# Mutating a minibinder against a helix-turn-helix protein

The target was a helix-turn-helix domain-containing protein from Alphaproteobacteria.

Target sequence: MAERKFLTADEVAERYRGEISVGTLRNWRAMRVGPGFVKIGKAVLYPVDELDAWDEKNLVACRASRRLTVTDEDDA

Starting binder: SPEIDRLFAELIENIAKLAPEEKRNEYYAMLVEVYAEMASPGVPANVYMAKLARLKKRIGIKELVDLISRLEKAIARELNQ

Computed backbone of the complex, before any changes:
């Protein structure tokens, strides 16, 4: 039976290989931006599904031939 | 309650430090559920207290068992008010 998965702020920073610091996560929480989180008293936990959704939101889709496809469009 | 909120935070912090990686999420998920049920007016206390007791029996780490016991006592004091 699959249970919802959670990470602490330190574990989230590790997920992004330190590119997003615990301090950045704290600032984002105060600003209500970034990945969704739950508060448990003074502690916070980040549901992994909210982190995955946030990753998808930030995805910049790239294709190796996209520029060629765009330049072939009938714009004239 | 400030004491209860502090104990939840301390417990989550210590799970991250002390629990085996494969067990951490089970513990986090149970604590999230207990905390949410404590905030729900329709959930009887015996439901979430039983979850805490089950978690305590499954944890083999003394520091975490001690923290859960302190949390149980803090909740029981609040329920007696």
């Amino acid at each position: 039976m699959a249970e919802r998965k959670f990470l602490t702020a330190d574990e989230v920073a590790e997920r992004y290989r330190g590119e997003i610091s615990v301090g950045t996560l704290r600032n984002w929480r105060a600003m209500r931006v970034g990945p969704g989180f739950v508060k448990i008293g003074k502690a916070v936990l980040y549901p992994v599904d909210e982190l995955d959704a946030w990753d998808e939101k930030n995805l910049v889709a790239c294709r190796a031939s996209r520029r060629l496809t765009v330049t072939d469009e009938d714009d004239a | 309650s400030p004491e209860i909120d502090r104990l939840f935070a301390e417990l989550i912090e210590n799970i991250a430090k002390l629990a085996p990686e494969e067990k951490r999420n089970e513990y986090y998920a149970m604590l999230v559920e207990v905390y949410a049920e404590m905030a729900s007016p329709g959930v009887p206390a015996n439901v979430y207290m039983a979850k805490l007791a089950r978690l305590k029996k499954r944890i083999g780490i003394k520091e975490l068992v001690d923290l859960i016991s302190r949390l149980e006592k803090a909740i029981a004091r609040e329920l007696n008010q």

All structures and mutation effects described here came from computational prediction, and none was measured.

## Variant 1: I12->V

I12, on the binder's first helix, rested against target A43 and L45. Shortening it to valine was predicted to improve binding, and this variant became the reference. V12 kept both contacts, while binder D5 gained a main-chain hydrogen bond with target K42. The smaller side chain may have let the helix settle closer to that target loop.

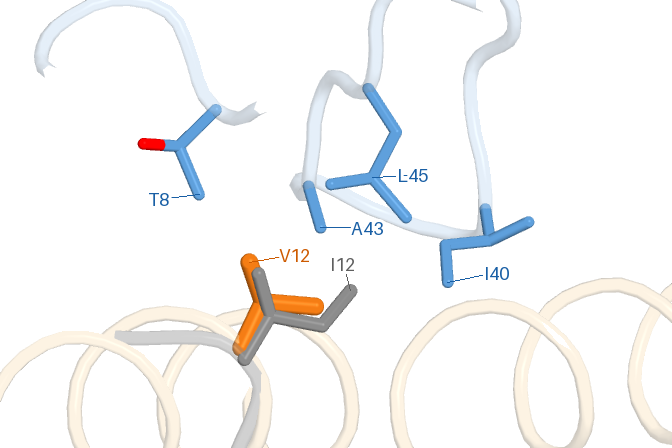
I12->V beside target T8, I40, A43 and L45, with the old side chain gray, the new one orange and target residues blue. The close-ups each come from a single predicted structure, whose polar contacts are dashed; only those that persist from model to model count as bonds in the text.

## Variant 2: D5->S, A9->P and A29->V

Binder D5 touched target G41 and K42, A9 lay against target K42 and A43, and A29, on helix 2, met target F6. The predicted effect of the three mutations was strongly negative. The binder could no longer be placed with confidence. Proline within helix 1 was a plausible cause, although the other mutations may have contributed.

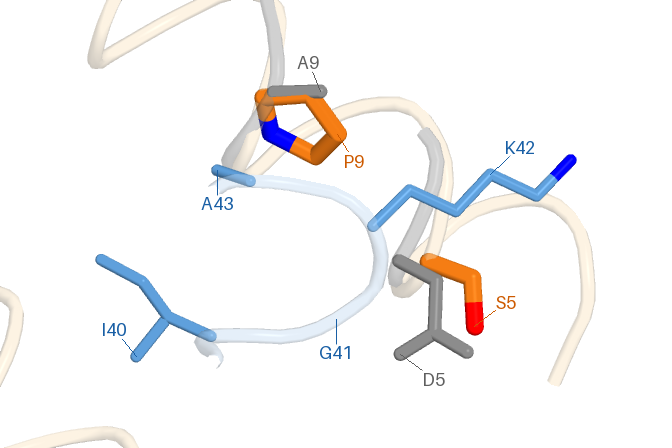
A9->P and D5->S near target I40, G41, K42 and A43.

## Variant 3: V12->T and N25->W

V12 sat against target A43 and L45. N25, on helix 2, touched target K5 and hydrogen-bonded to target E3 and the backbone of R4 and F6. Together the mutations were expected to hurt, and they were dropped. No reliable complex emerged. Tryptophan probably could not reproduce the asparagine's hydrogen bonds, and threonine put a hydroxyl at a nonpolar contact, so either could have been responsible.

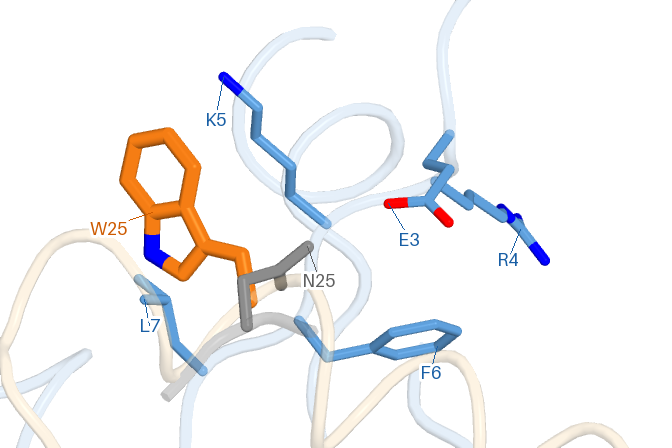
N25->W alongside target residues E3 to L7.

## Variant 4: Y27->F, I59->V and I68->V

These binder residues lay on helices 2, 3 and 4, respectively, and none made lasting contact with the target. The combination was predicted to strengthen binding, and all three mutations entered the reference. The new side chains made no steady contact either, so the interface offered no explanation. A change in the binder's own packing was one possibility.

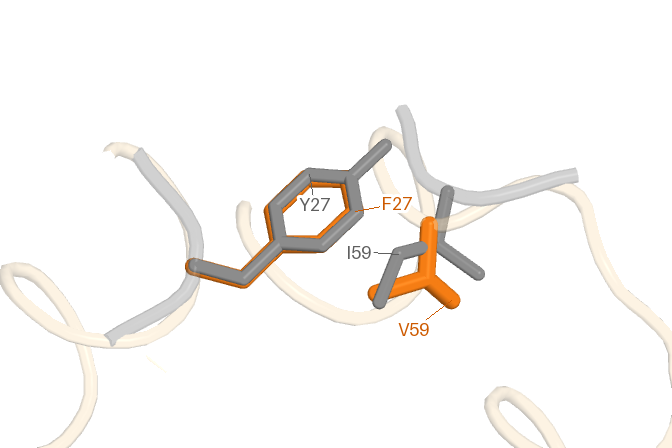
Y27->F and I59->V, with no target residue near enough to be drawn.

## Variant 5: D5->E and R6->Q

D5 leaned on target G41 and shared a main-chain hydrogen bond with target K42, while binder R6 lay against that same lysine despite their like charges. This pair was predicted to impair binding severely. Yet E5 retained the aspartate's contacts and added a hydrogen bond to the G41 backbone, and Q6 removed the charge repulsion. Q6 only grazed K42, but the contacts did not account for so large a loss.

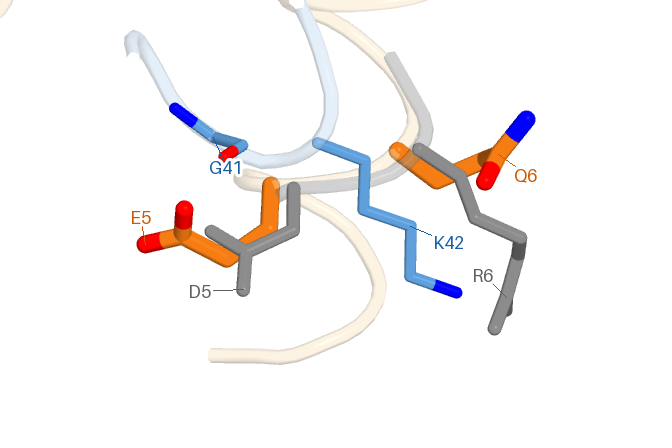
D5->E and R6->Q next to target G41 and K42.

## Variant 6: Y28->P

Y28 reached from helix 2 to target F6, T8, E11 and L45, and hydrogen-bonded to E11. Proline here was expected to hurt badly. The binding mode became uncertain, probably because proline both removed a well-connected aromatic ring and interrupted the helix's backbone hydrogen bonding.

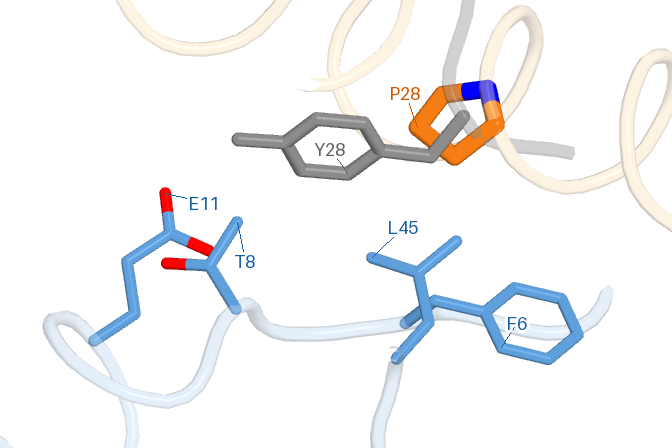
Y28->P among target F6, T8, E11 and L45.

## Variant 7: V32->I

One turn farther along helix 2, V32 contacted target F6 and I40. Isoleucine was predicted to weaken binding greatly. I32 reached target V38 and L45 as well, but binder Y28 lost its packing and hydrogen bond with target E11, and binder A29 came away from target F6. The extra carbon seemed to act as a wedge, gaining local contacts at the expense of its neighbours.

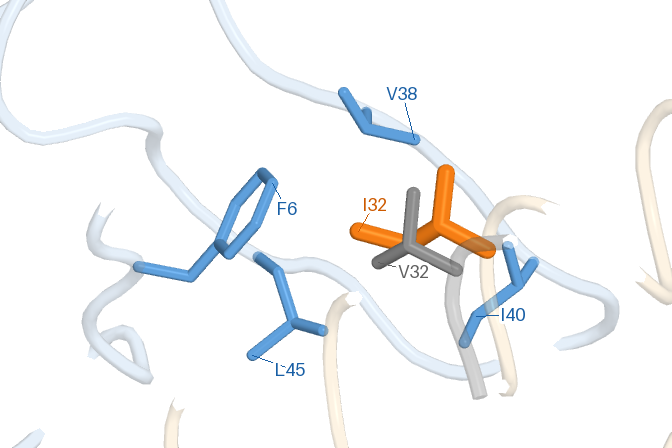
V32->I with target F6, V38, I40 and L45.

## Variant 8: A9->G and V34->I

A9 rested on target K42 and A43, whereas V34, on helix 2, had no persistent target partner. The predicted effect was positive, and both mutations were carried into the reference. G9 only brushed K42 and A43, and I34 stayed out of the interface. Removing the methyl group may have eased crowding against the loop, but its contribution could not be separated from that of I34.

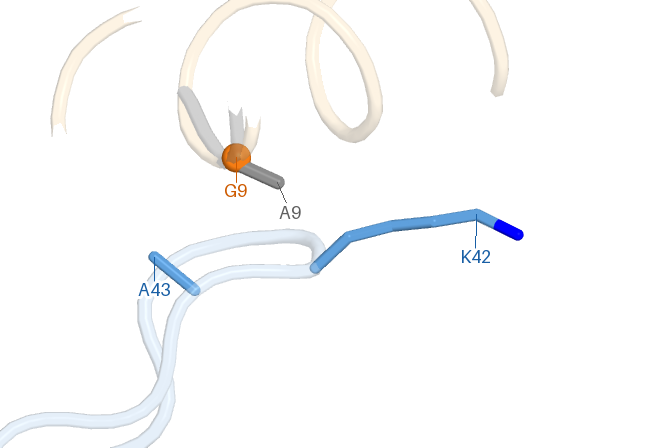
A9->G opposite target K42 and A43.

## Variant 9: A39->V

A39, late in helix 2, did not consistently touch the target. Valine left predicted binding essentially unchanged, and the reference kept alanine. V39 found no steady partner either, which suggested that a little extra bulk mattered little at this spot.

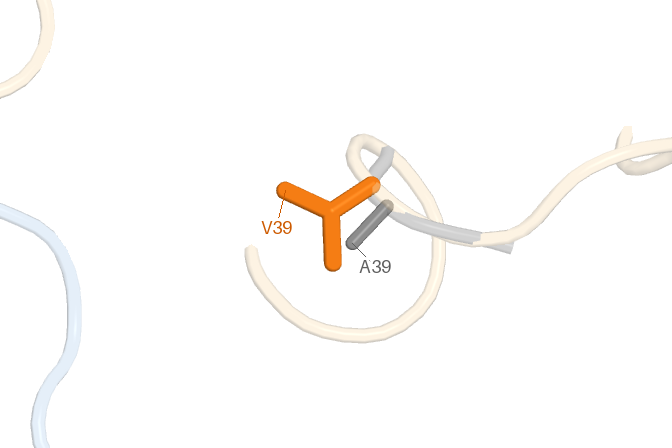
A39->V, with no target residue within drawing distance.

## Variant 10: Y28->L

The binder's tyrosine spanned target F6, T8, E11 and L45, with its hydrogen bond to E11. With leucine, the predicted effect was sharply negative. L28 touched only L45, and binder A29 lost target F6. Binder V12 picked up target I40, and R24 gained a hydrogen bond to the target F6 backbone, but neither compensated. Since leucine suits a helix well, the result pointed to a need for tyrosine's broad ring, its hydroxyl, or both.

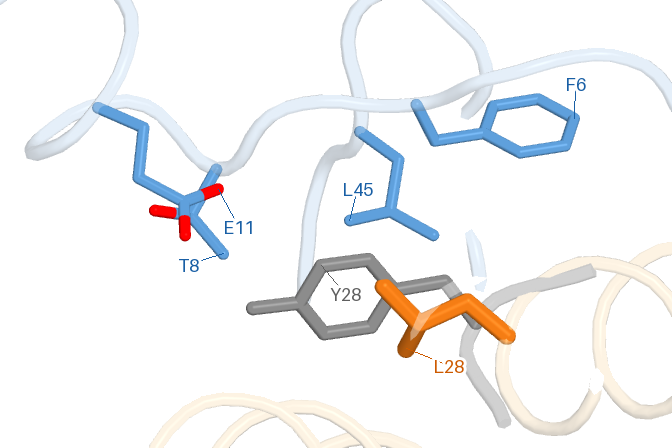
Y28->L facing target F6, T8, E11 and L45.

## Variant 11: F8->Y, V12->P and R24->M

On helix 1, F8 lay against target I40, and V12 against target A43 and L45. On helix 2, R24 formed a salt bridge with target E11. The three mutations were predicted to weaken binding drastically, and no dependable arrangement of the complex remained. Proline could have distorted helix 1, methionine could not form the salt bridge, and tyrosine added polarity at a hydrophobic contact. Their individual costs were unresolved.

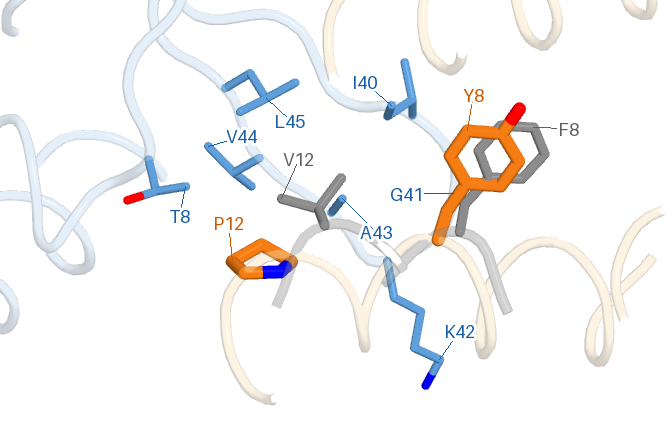
V12->P and F8->Y, laid onto the earlier design's pose, near target T8 and I40 to L45.

## Variant 12: F8->K

Here F8, the aromatic partner of target I40, was changed alone. Lysine was expected to hurt greatly. The binder's position became too uncertain to assign contacts. A flexible, charged side chain was presumably a poor substitute for a ring covering a hydrophobic strand residue.

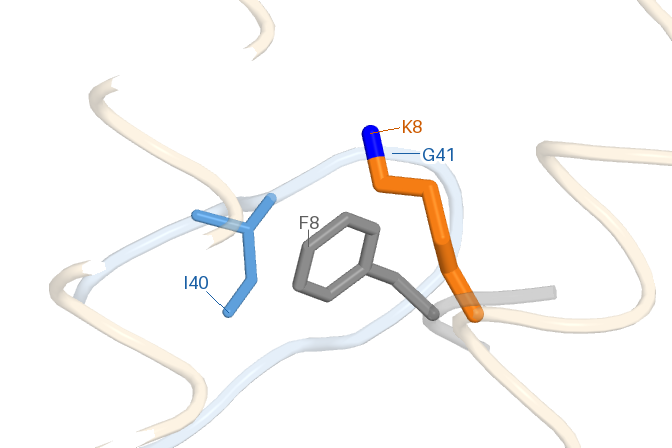
F8->K close to target I40 and G41.

## Variant 13: G9->S

G9 made only glancing contact with target K42 and A43. Serine was predicted to impair binding heavily. S9 pressed against both residues and binder V12 reached target I40, but the main-chain hydrogen bond between binder D5 and target K42 disappeared. This supported the idea that the loop left little room at position 9, where even a small side chain could disturb the approach of the two backbones.

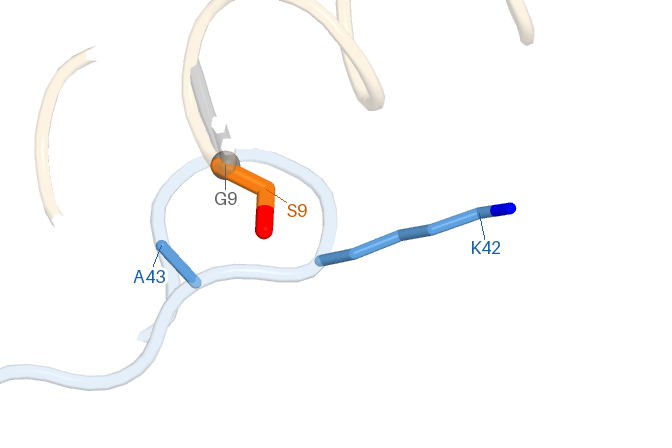
G9->S beside target K42 and A43.

## Variant 14: R6->K

In the current reference, binder R6 only skimmed target K42. The predicted effect of lysine was about neutral, so arginine stayed. K6 made the same marginal contact, as might be expected of a charge-preserving swap at the edge of the interface.

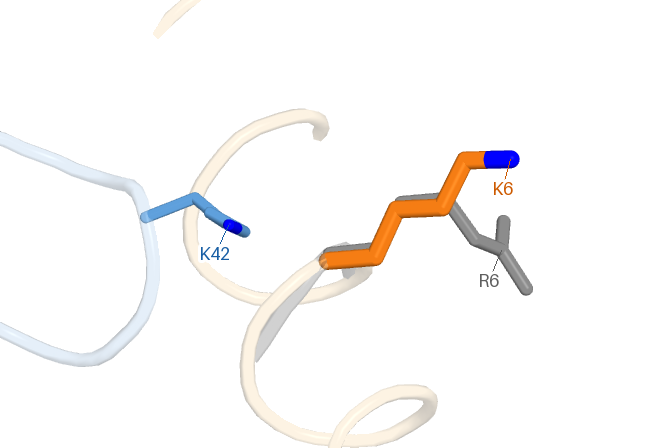
R6->K next to target K42.

## Variant 15: F8->R

The ring of F8, which covered target I40, was replaced with arginine. This mutation was predicted to weaken binding by a wide margin. As with lysine, the binder had no well-defined placement, reinforcing the inference that a long, positively charged side chain could not stand in for a nonpolar ring here.

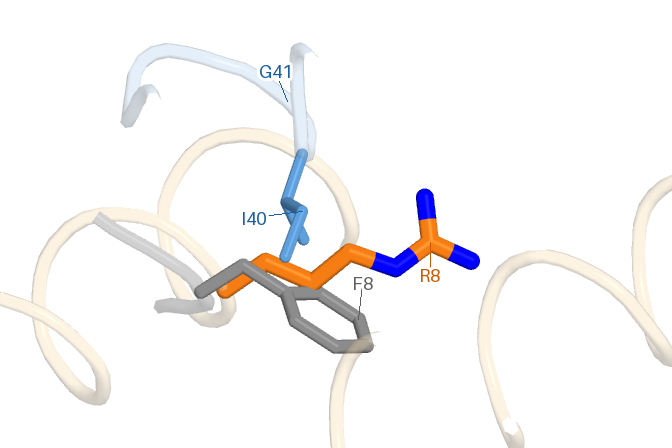
F8->R near target I40 and G41.

## Variant 16: Y35->L

Y35, on helix 2, lay over target I40 and G41 and hydrogen-bonded to the G41 backbone. Leucine was expected to hurt severely and was not kept. L35 held on to I40 but lost G41, and binder Y28 no longer packed against target E11, although binder V12 gained contact with I40. Hydrophobicity alone was apparently insufficient without tyrosine's reach and hydroxyl.

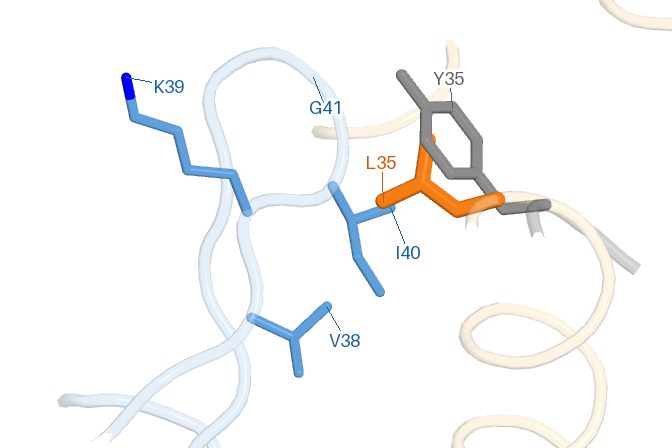
Y35->L with target V38, K39, I40 and G41.

## The final design and what the target favored

The best design was variant 8, which carried A9->G, I12->V, Y27->F, V34->I, I59->V and I68->V. Together these mutations were predicted to improve binding greatly over the start, with a confidently modelled interface. Only I12->V had been introduced on its own.

Final binder: SPEIDRLFGELVENIAKLAPEEKRNEFYAMLVEIYAEMASPGVPANVYMAKLARLKKRVGIKELVDLVSRLEKAIARELNQ

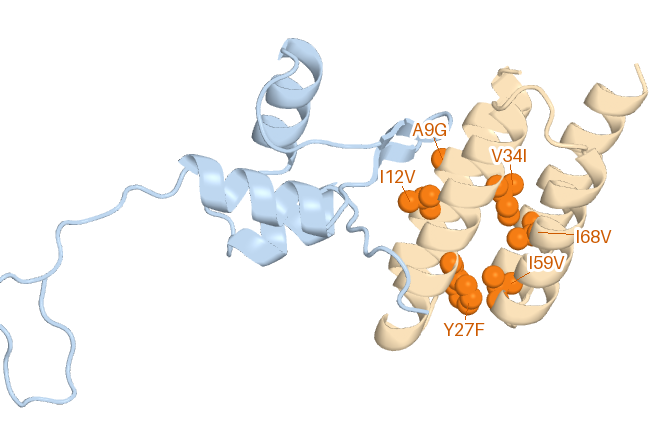
The final complex, with the target pale blue, the binder pale orange and side chains that differ from the start as orange spheres.

The predictions favored a binder whose first two helices covered the target's hydrophobic F6, I40, A43 and L45. The clearest preferences were for three binder aromatics: nonpolar F8 against target I40, Y28 combining broad packing with a hydrogen bond to target E11, and Y35 reaching the target G41 backbone. Binder D5, R24 and N25 supplied a main-chain hydrogen bond, a salt bridge and a hydrogen-bond network, respectively, although none was mutated alone.

Between the aromatics, the predictions favored small side chains: valine at binder positions 12 and 32, and glycine at 9. They disfavored extra bulk there, even when it added contacts, as well as positive charge at position 8 and leucine in place of either interface tyrosine. Every variant that put proline into a contacting helix was also predicted to bind far more weakly.